Scientist: The binder covers a surface of a LytTR family transcriptional regulator where aromatic and aliphatic side chains lie between charged loops. It starts as a three-helix minibinder of 85 residues.

Target sequence: MKIIIFEDERHNAERLIQLLQKCLPVIDVVAIIESVEDGIKWFDNQDNTADLIFMDIQLSDGNCFELFERRDVQIPIVFTTAYDSFALQAFKVYSVDYLMKPIDVKDLKRAIEKYEYFKLPANSGVNISKIAEEFSKRENTRFIGKINNQLIYVKAKDIAHIHFADGLTWATTMTDQKIPLDYSLDQIEKLLDKNLFFRINRKLIIHIDAIKKITTYYNSRFILQLSPAVDVEAIISRERVNGFKAWLEGQTISS

Starting binder: GRREEFYMEALIFLGVRLINFRSELDSVEEAEEFLRRNYALFRAAFAVEHNGDPEALRIADESFEEILPQLLRVFRKYLERRARQ

A model of the two together, with the target as the first chain:
Amino acid sequence: MKIIIFEDERHNAERLIQLLQKCLPVIDVVAIIESVEDGIKWFDNQDNTADLIFMDIQLSDGNCFELFERRDVQIPIVFTTAYDSFALQAFKVYSVDYLMKPIDVKDLKRAIEKYEYFKLPANSGVNISKIAEEFSKRENTRFIGKINNQLIYVKAKDIAHIHFADGLTWATTMTDQKIPLDYSLDQIEKLLDKNLFFRINRKLIIHIDAIKKITTYYNSRFILQLSPAVDVEAIISRERVNGFKAWLEGQTISS
Amino acid sequence: GRREEFYMEALIFLGVRLINFRSELDSVEEAEEFLRRNYALFRAAFAVEHNGDPEALRIADESFEEILPQLLRVFRKYLERRARQ
């Protein structure tokens, strides 16, 4: 796994590398970047690639959001921070979006597990992408949701659809149970069996068995009726129409 | 100081969530609505932490008003790049 570390203090970077070596048998730290400006230079070189970024929010010359304003970073990111407050901790249980320093090995393992399915390196001599695909077809994939102060599991096989509304990601089960998830649709899409689930637009992923009716819609698109019903219009986006047709016909779709 | 800490706590919470959810947002207006809703969540937890201290809440609210334009610029640039791909 090729890793970039954004960290302006050497001791913190060395500690993170030691923890990563405990979590992953083979790592390749391809860069340690201390500043926004050095980050820009790194991304400007097309030969520079990585699988995962660990990014301190505060760098020597600014914060990482200044980097994101200036460059398109599409590599998965695990954020790190020295700031530890009740407000930040109140959401830590469901979120692996950031790690508080000093980093705990259990939290690091959870963060790695969440992102492990986004991309696997092909340099192991084994077809890792094919292994990940076979694993994602197992119906043992689970998501963690929170209702009030209780953690609950939602099995992927029980999900009818997932949608983004009101600032939250909502899973609706086949039995019409609605569960908020602390995942983006991009994260969930990568973990789901692509033979069973299809993302019809930016805000909605559906299970094939949730489709009740398919109707033509403006501009050669489709609108779906789902069972259970969803609170948003289930319109296939223009760019996804051909993929949707192929998916319905039982063809495997690469993402 | 205390003001910088509250600013960074709000920036971390809002900025990380924006980056992770940006692909689900279709406009700058929707991104602003998203950030305001998430600030309300942050503010509720922040108020509990500080026992409702009016000065702490004022600093957090002022910090949010500074952070919001920055994060909307980040999102606007992302949206422009997404439209060209």

Colleague: All structures and outcomes here come from models, so experiments might tell a different story. Each mutant is built on the running best and compared with it.

Scientist: What does Glu30→Asp do in the binder's second helix?

Colleague: Predicted binding is about the same. The shorter acid loses the salt bridge to target Lys203, which suggests that pairing is dispensable. The starting design stays.

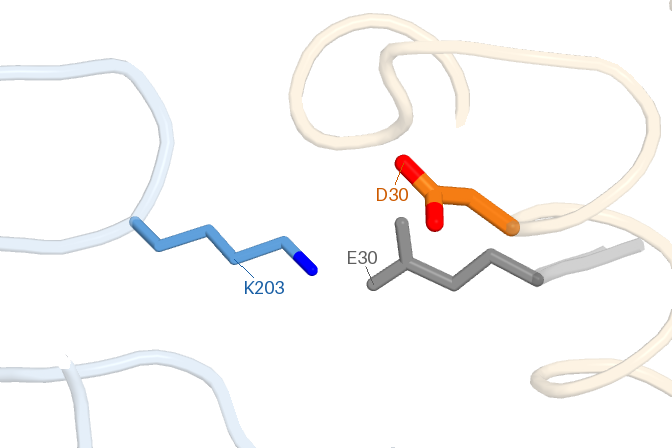
Glu30→Asp beside target Lys203, with the old side chain gray, the new one orange and target residues blue. These views use one predicted model apiece and draw its polar contacts as dashes; the text goes by what most predictions agree on, which may be fewer bonds.

Scientist: And Leu71→Ala + Arg73→Glu in the third helix?

Colleague: The modelled interaction gets weaker. Alanine loses leucine's contact with target Phe65, and glutamate replaces a salt bridge to target Glu69 with like charges close together. Either could hurt.

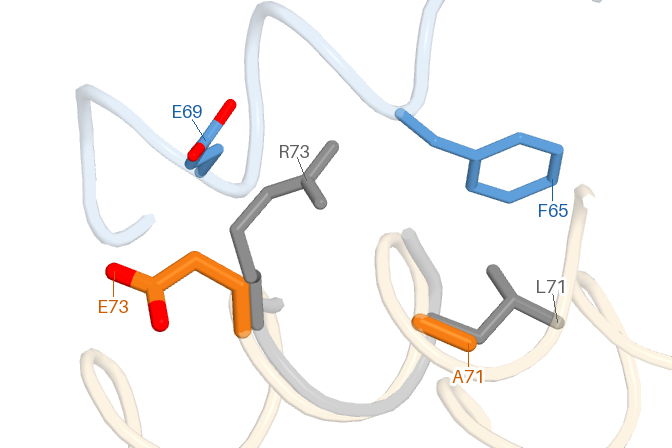
Leu71→Ala + Arg73→Glu with target Phe65 and Glu69.

Scientist: How about Glu49→Val + Gln85→Arg?

Colleague: Predicted binding hardly moves. Valine rests against target Phe86 and Ala87 but cannot keep glutamate's hydrogen bonds to their backbone. At the binder's tip, arginine gains a hydrogen bond to target Gln74. Neither swap is kept.

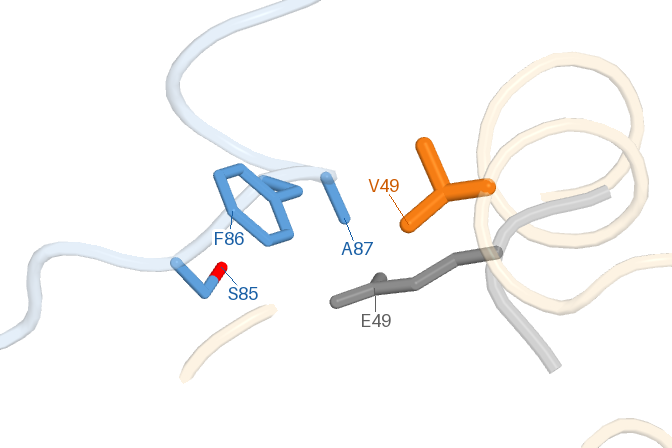
Glu49→Val near target Ser85, Phe86 and Ala87.

Scientist: What about Glu4→Phe + Leu11→His in the first helix?

Colleague: That pair is predicted to diminish binding. Position 4 only grazes target Tyr83 either way. Histidine keeps leucine's contact with target Phe65 but loses target Asn63, as does binder Gln70. A polar ring may suit this greasy spot poorly.

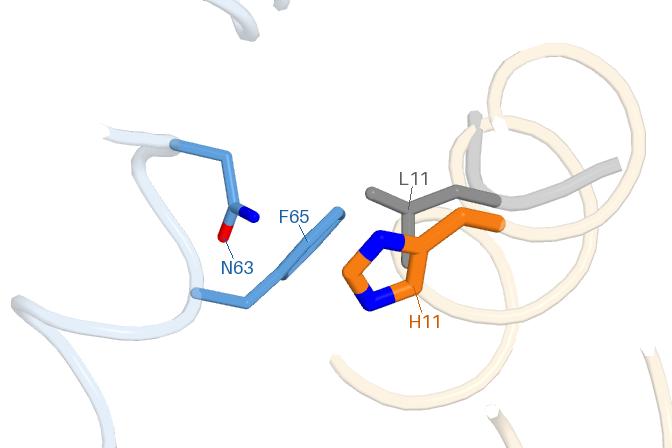
Leu11→His beside target Asn63 and Phe65.

Scientist: Phe13→Leu + Ser23→Asp?

Colleague: Predicted binding is weaker. Leucine still touches target Phe91. In the binder's loop, serine's hydrogen bond to target Asp186 gives way to two neighbouring acids, a plausible penalty despite a new backbone hydrogen bond to target Arg202.

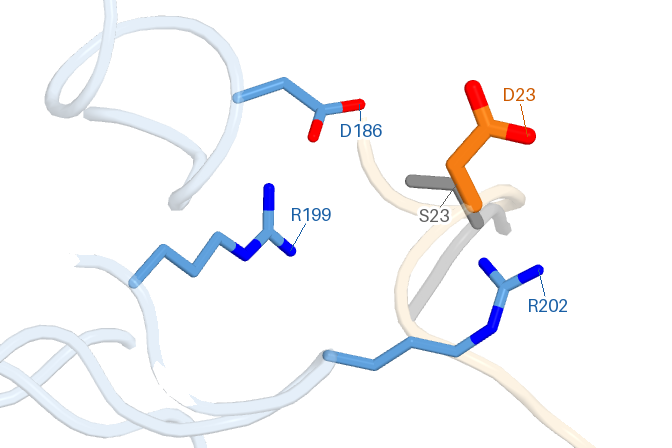
Ser23→Asp with target Asp186, Arg199 and Arg202.

Scientist: What happens with Glu24→Tyr + Arg73→Tyr?

Colleague: The modelled interaction gets weaker. Tyr24 still lies against target Phe164 and Leu185, but glutamate's hydrogen bonds to the target backbone and its salt bridge to target Arg199 disappear. Tyr73 touches target Glu69 without pairing charges. The rings probably compensate poorly for these polar links.

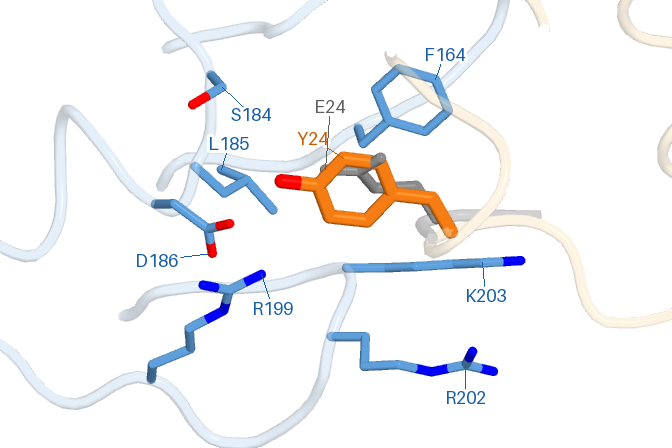
Glu24→Tyr among target Phe164, Leu185, Asp186 and Arg199.

Scientist: And Arg81→Phe alone, late in the third helix?

Colleague: It is predicted to boost binding, and becomes the running best. Phenylalanine gives up arginine's hydrogen bonds to the backbone of target Phe68 and Glu69 but still leans on target Arg71 and Asp72. Binder Gln70 also gains a hydrogen bond to target Glu69. Perhaps a neutral ring sits comfortably against this charged loop.

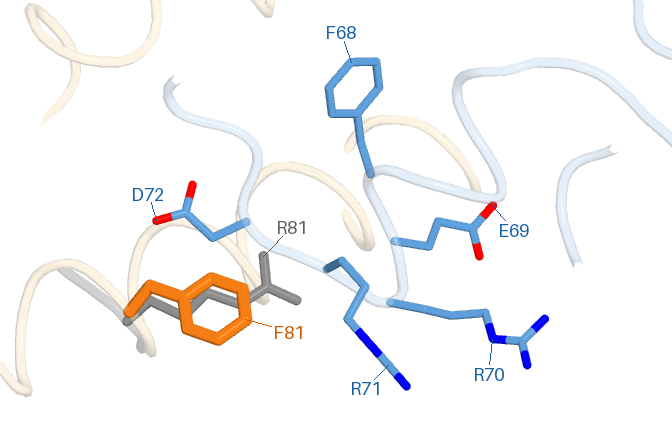
Arg81→Phe beside the target stretch from Phe68 to Asp72.

Scientist: Then Gln70→Arg + Phe81→Leu?

Colleague: Predicted binding is weaker, so Phe81 stays. Arginine trades glutamine's hydrogen bonds to target Asn63 and Glu69 for a salt bridge with the latter. Leucine keeps target Asp72 but loses target Arg71. The new charge pair apparently cannot offset the losses.

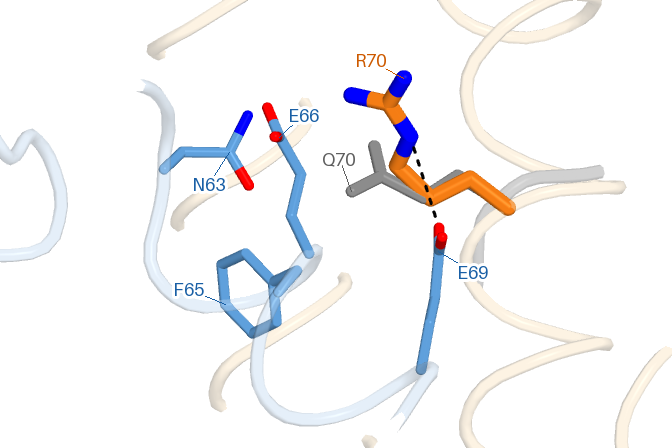
Gln70→Arg with target Asn63, Phe65, Glu66 and Glu69.

Scientist: What does Glu9→Leu + Leu25→Met give?

Colleague: The modelled interaction gets stronger, and both swaps join the running best. Glutamate touched only target Ser85, whereas leucine also reaches target Tyr83 and Leu88. Methionine keeps the loop's contact with target Phe164. Wider hydrophobic coverage is a likely explanation, though neither swap is isolated.

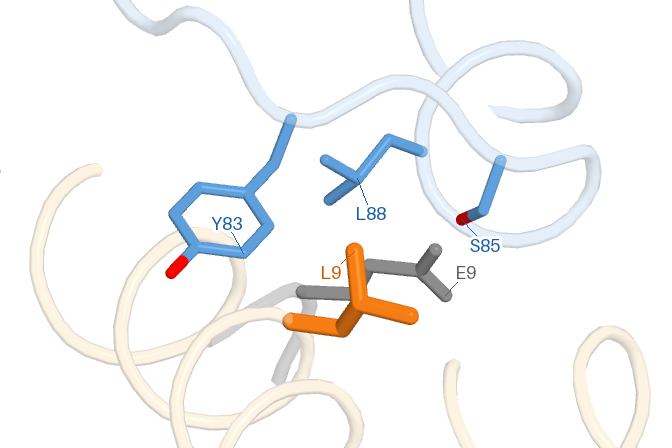
Glu9→Leu against target Tyr83, Ser85 and Leu88.

Scientist: What if Phe81→Arg is made on that design?

Colleague: Predicted binding is essentially unchanged, and Phe81 remains. Arginine restores hydrogen bonds to the target backbone, while binder Arg22 and Asp26 each lose a salt bridge. The ring's earlier advantage may depend on its surroundings.

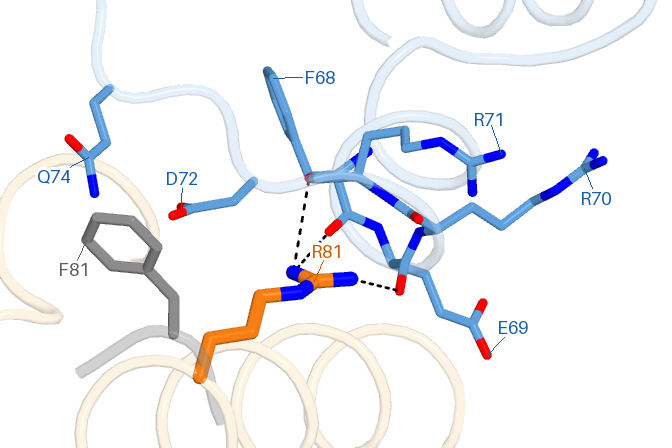
Phe81→Arg near target Phe68, Glu69, Arg71 and Asp72.

Scientist: And Ile12→Thr + Glu24→Gln?

Colleague: Predicted binding is stronger, making this the running best. Threonine keeps target Ile57 and Leu88 while exchanging target Tyr83 for Thr81. Glutamine loses the salt bridge to target Arg199, but removes a negative charge beside target Asp186. Unlike tyrosine, it still hydrogen bonds to the backbone of target Leu185. That combination may help, though threonine could contribute too.

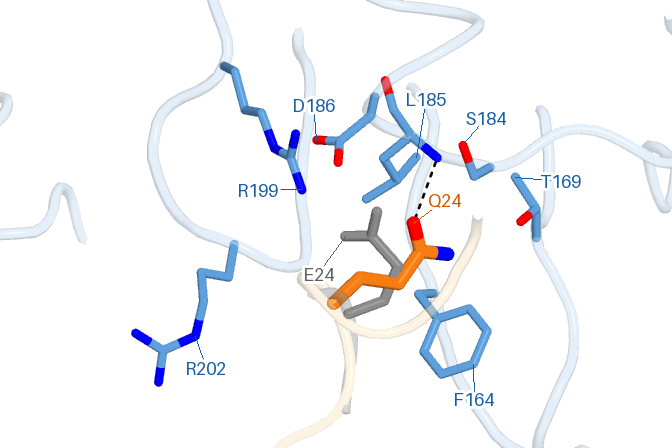
Glu24→Gln among target Phe164, Leu185, Asp186 and Arg199.

Scientist: How does Phe21→Tyr + Ala44→Glu fare?

Colleague: This mutant is predicted to boost binding, so both swaps carry forward. Tyrosine preserves the ring's contacts with target Phe164, Tyr183 and Ser184, and adds hydrogen bonds to the backbone of the last two. Alanine had no steady partner and glutamate merely brushes target Asn149, so the hydroxyl seems the likelier cause.

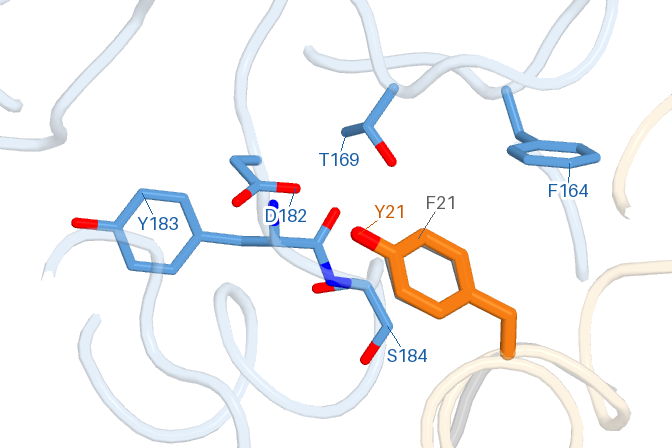
Phe21→Tyr with target Phe164, Tyr183 and Ser184.

Scientist: Gln70→Phe + Phe81→Arg?

Colleague: The modelled interaction holds level, and the running best stands. Phe70 replaces glutamine's hydrogen bonds with packing against target Asn63, Phe65 and Glu66. Arg81 again bonds to the target backbone. These exchanges may balance out.

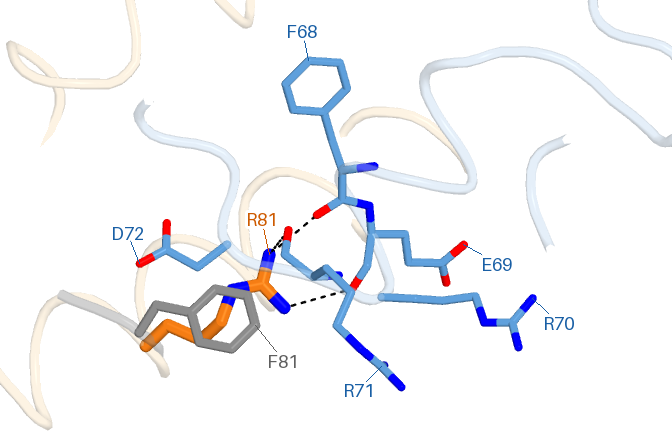
Phe81→Arg alongside target residues Phe68 through Asp72.

Scientist: What about Glu44→Arg + Lys77→Gln?

Colleague: Predicted binding is weaker. Arg44 finds no steady partner. Gln77 still touches target Glu69 and adds target Arg70, but removes a positive charge near that acid. Binder Ile19 also loses target Phe65. The contacts single out no cause.

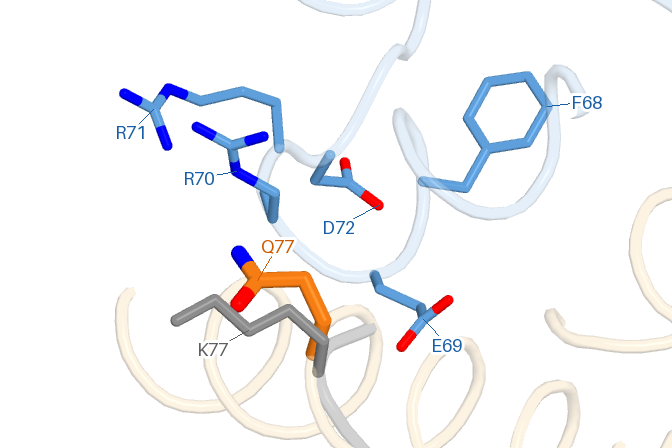
Lys77→Gln near target Glu69 and Arg70.

Scientist: And Leu11→Val + Glu49→Ser?

Colleague: Predicted binding stays much the same, and neither is adopted. Valine keeps target Phe65 and loses target Asn63, so losing the asparagine seems insufficient to explain the histidine mutant. Serine retains only target Phe86, again shedding glutamate's hydrogen bonds.

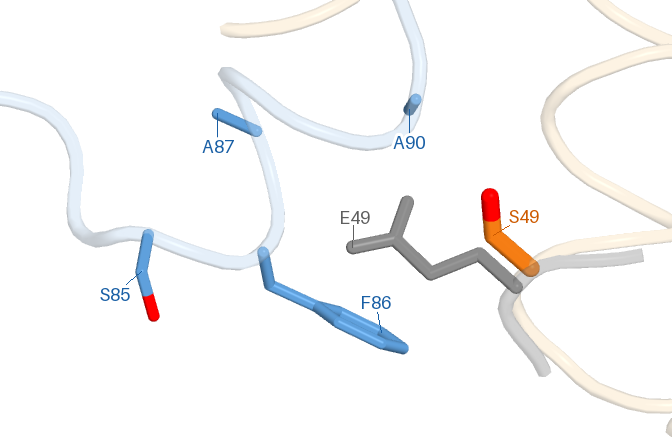
Glu49→Ser beside target Ser85, Phe86 and Ala87.

Scientist: What comes of Arg22→Val + Glu33→Tyr?

Colleague: They are predicted to diminish binding. Valine loses arginine's hydrogen bond to the backbone of target Val73 and has no other steady contact. Tyrosine removes a like charge near target Asp166 and adds contact with target Gly167. That looks benign, so the lost arginine is the likelier cost.

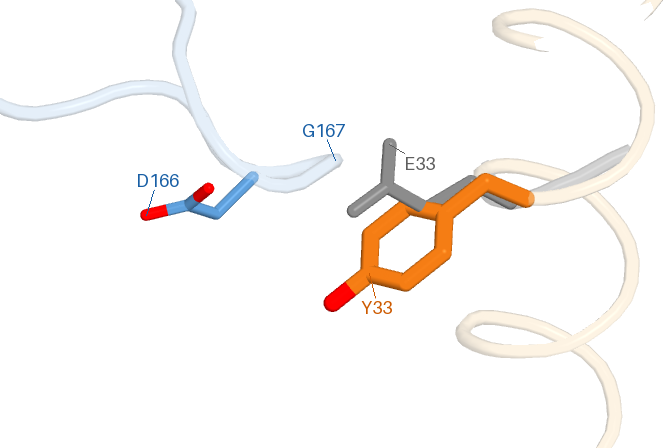
Glu33→Tyr against target Asp166 and Gly167.

Scientist: Phe46→Met + Glu49→Tyr?

Colleague: There is no clear change in predicted binding, and the running best stays. Position 46 skims target Ala87 with either residue. Tyrosine lies against target Phe86 and Ala87 without glutamate's hydrogen bonds, further suggesting that position 49 is tolerant.

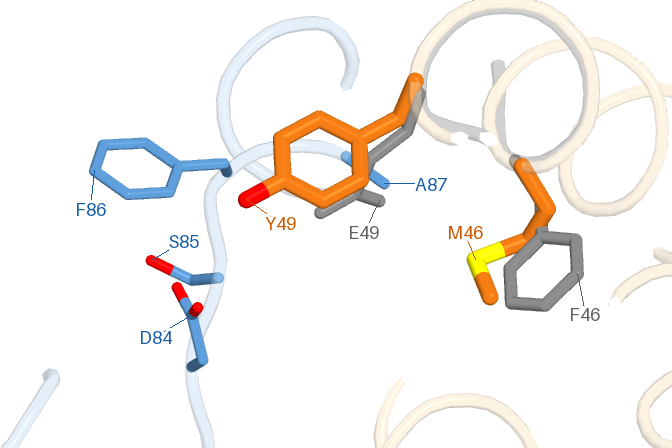
Phe46→Met + Glu49→Tyr by target Ser85, Phe86 and Ala87.

Scientist: And Arg82→Tyr in the third helix?

Colleague: The modelled interaction gets weaker. Both side chains touch target Arg202, and tyrosine removes a like-charge pairing, so local contacts don't explain it. Farther away, binder Ile19 loses target Phe65.

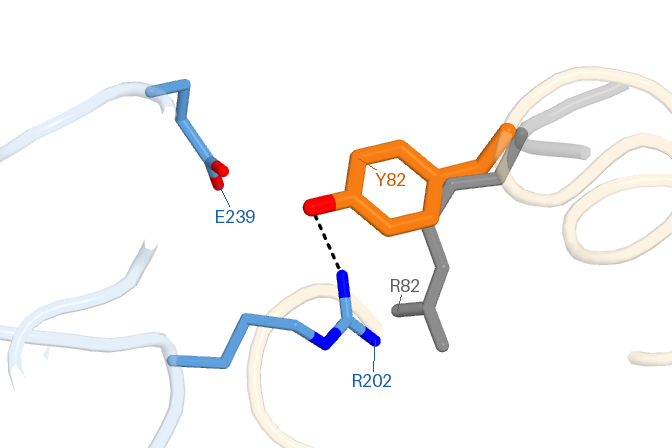
Arg82→Tyr with target Arg202 and Glu239.

Scientist: Which design is best overall?

Colleague: It carries Glu9→Leu + Ile12→Thr + Phe21→Tyr + Glu24→Gln + Leu25→Met + Ala44→Glu + Arg81→Phe. Its predicted binding is far stronger than the starting design's, and its interface is modelled with confidence.

Final binder: GRREEFYMLALTFLGVRLINYRSQMDSVEEAEEFLRRNYALFREAFAVEHNGDPEALRIADESFEEILPQLLRVFRKYLEFRARQ

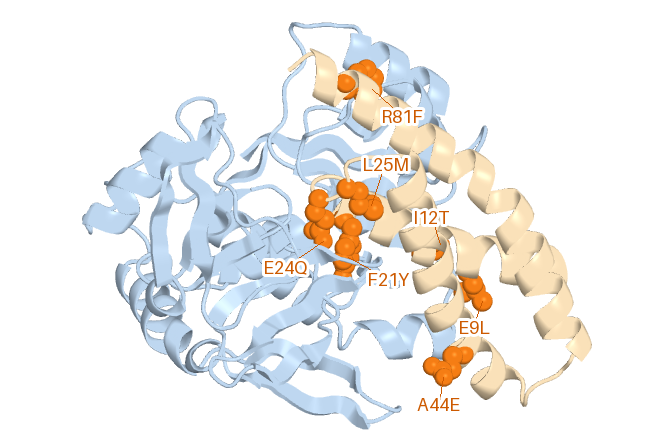
The final complex, with the target pale blue, the binder pale orange and side chains that differ from the start as orange spheres.

Scientist: So what does this target want from a binder?

Colleague: The predictions favor a largely hydrophobic face. Binder Leu9 and Phe13 cover target Leu88, while binder Leu11, Ile19, Leu71 and Val74 gather around target Phe65, and threonine fits at 12. Around target Phe164, they favor tyrosine at binder position 21 and neutral glutamine at 24, both bonding to the target backbone, with methionine at 25.

At the edges, they favor keeping binder Arg22, Ser23, Arg73, Lys77 and Arg82. Position 81 takes phenylalanine or, in later designs, arginine, and 49 accepts varied side chains. Most of this evidence comes from paired swaps, but it argues against placing acids beside target Glu69 or Asp186, stripping hydrophobic cover from target Phe65, or putting a bulky ring at binder position 24.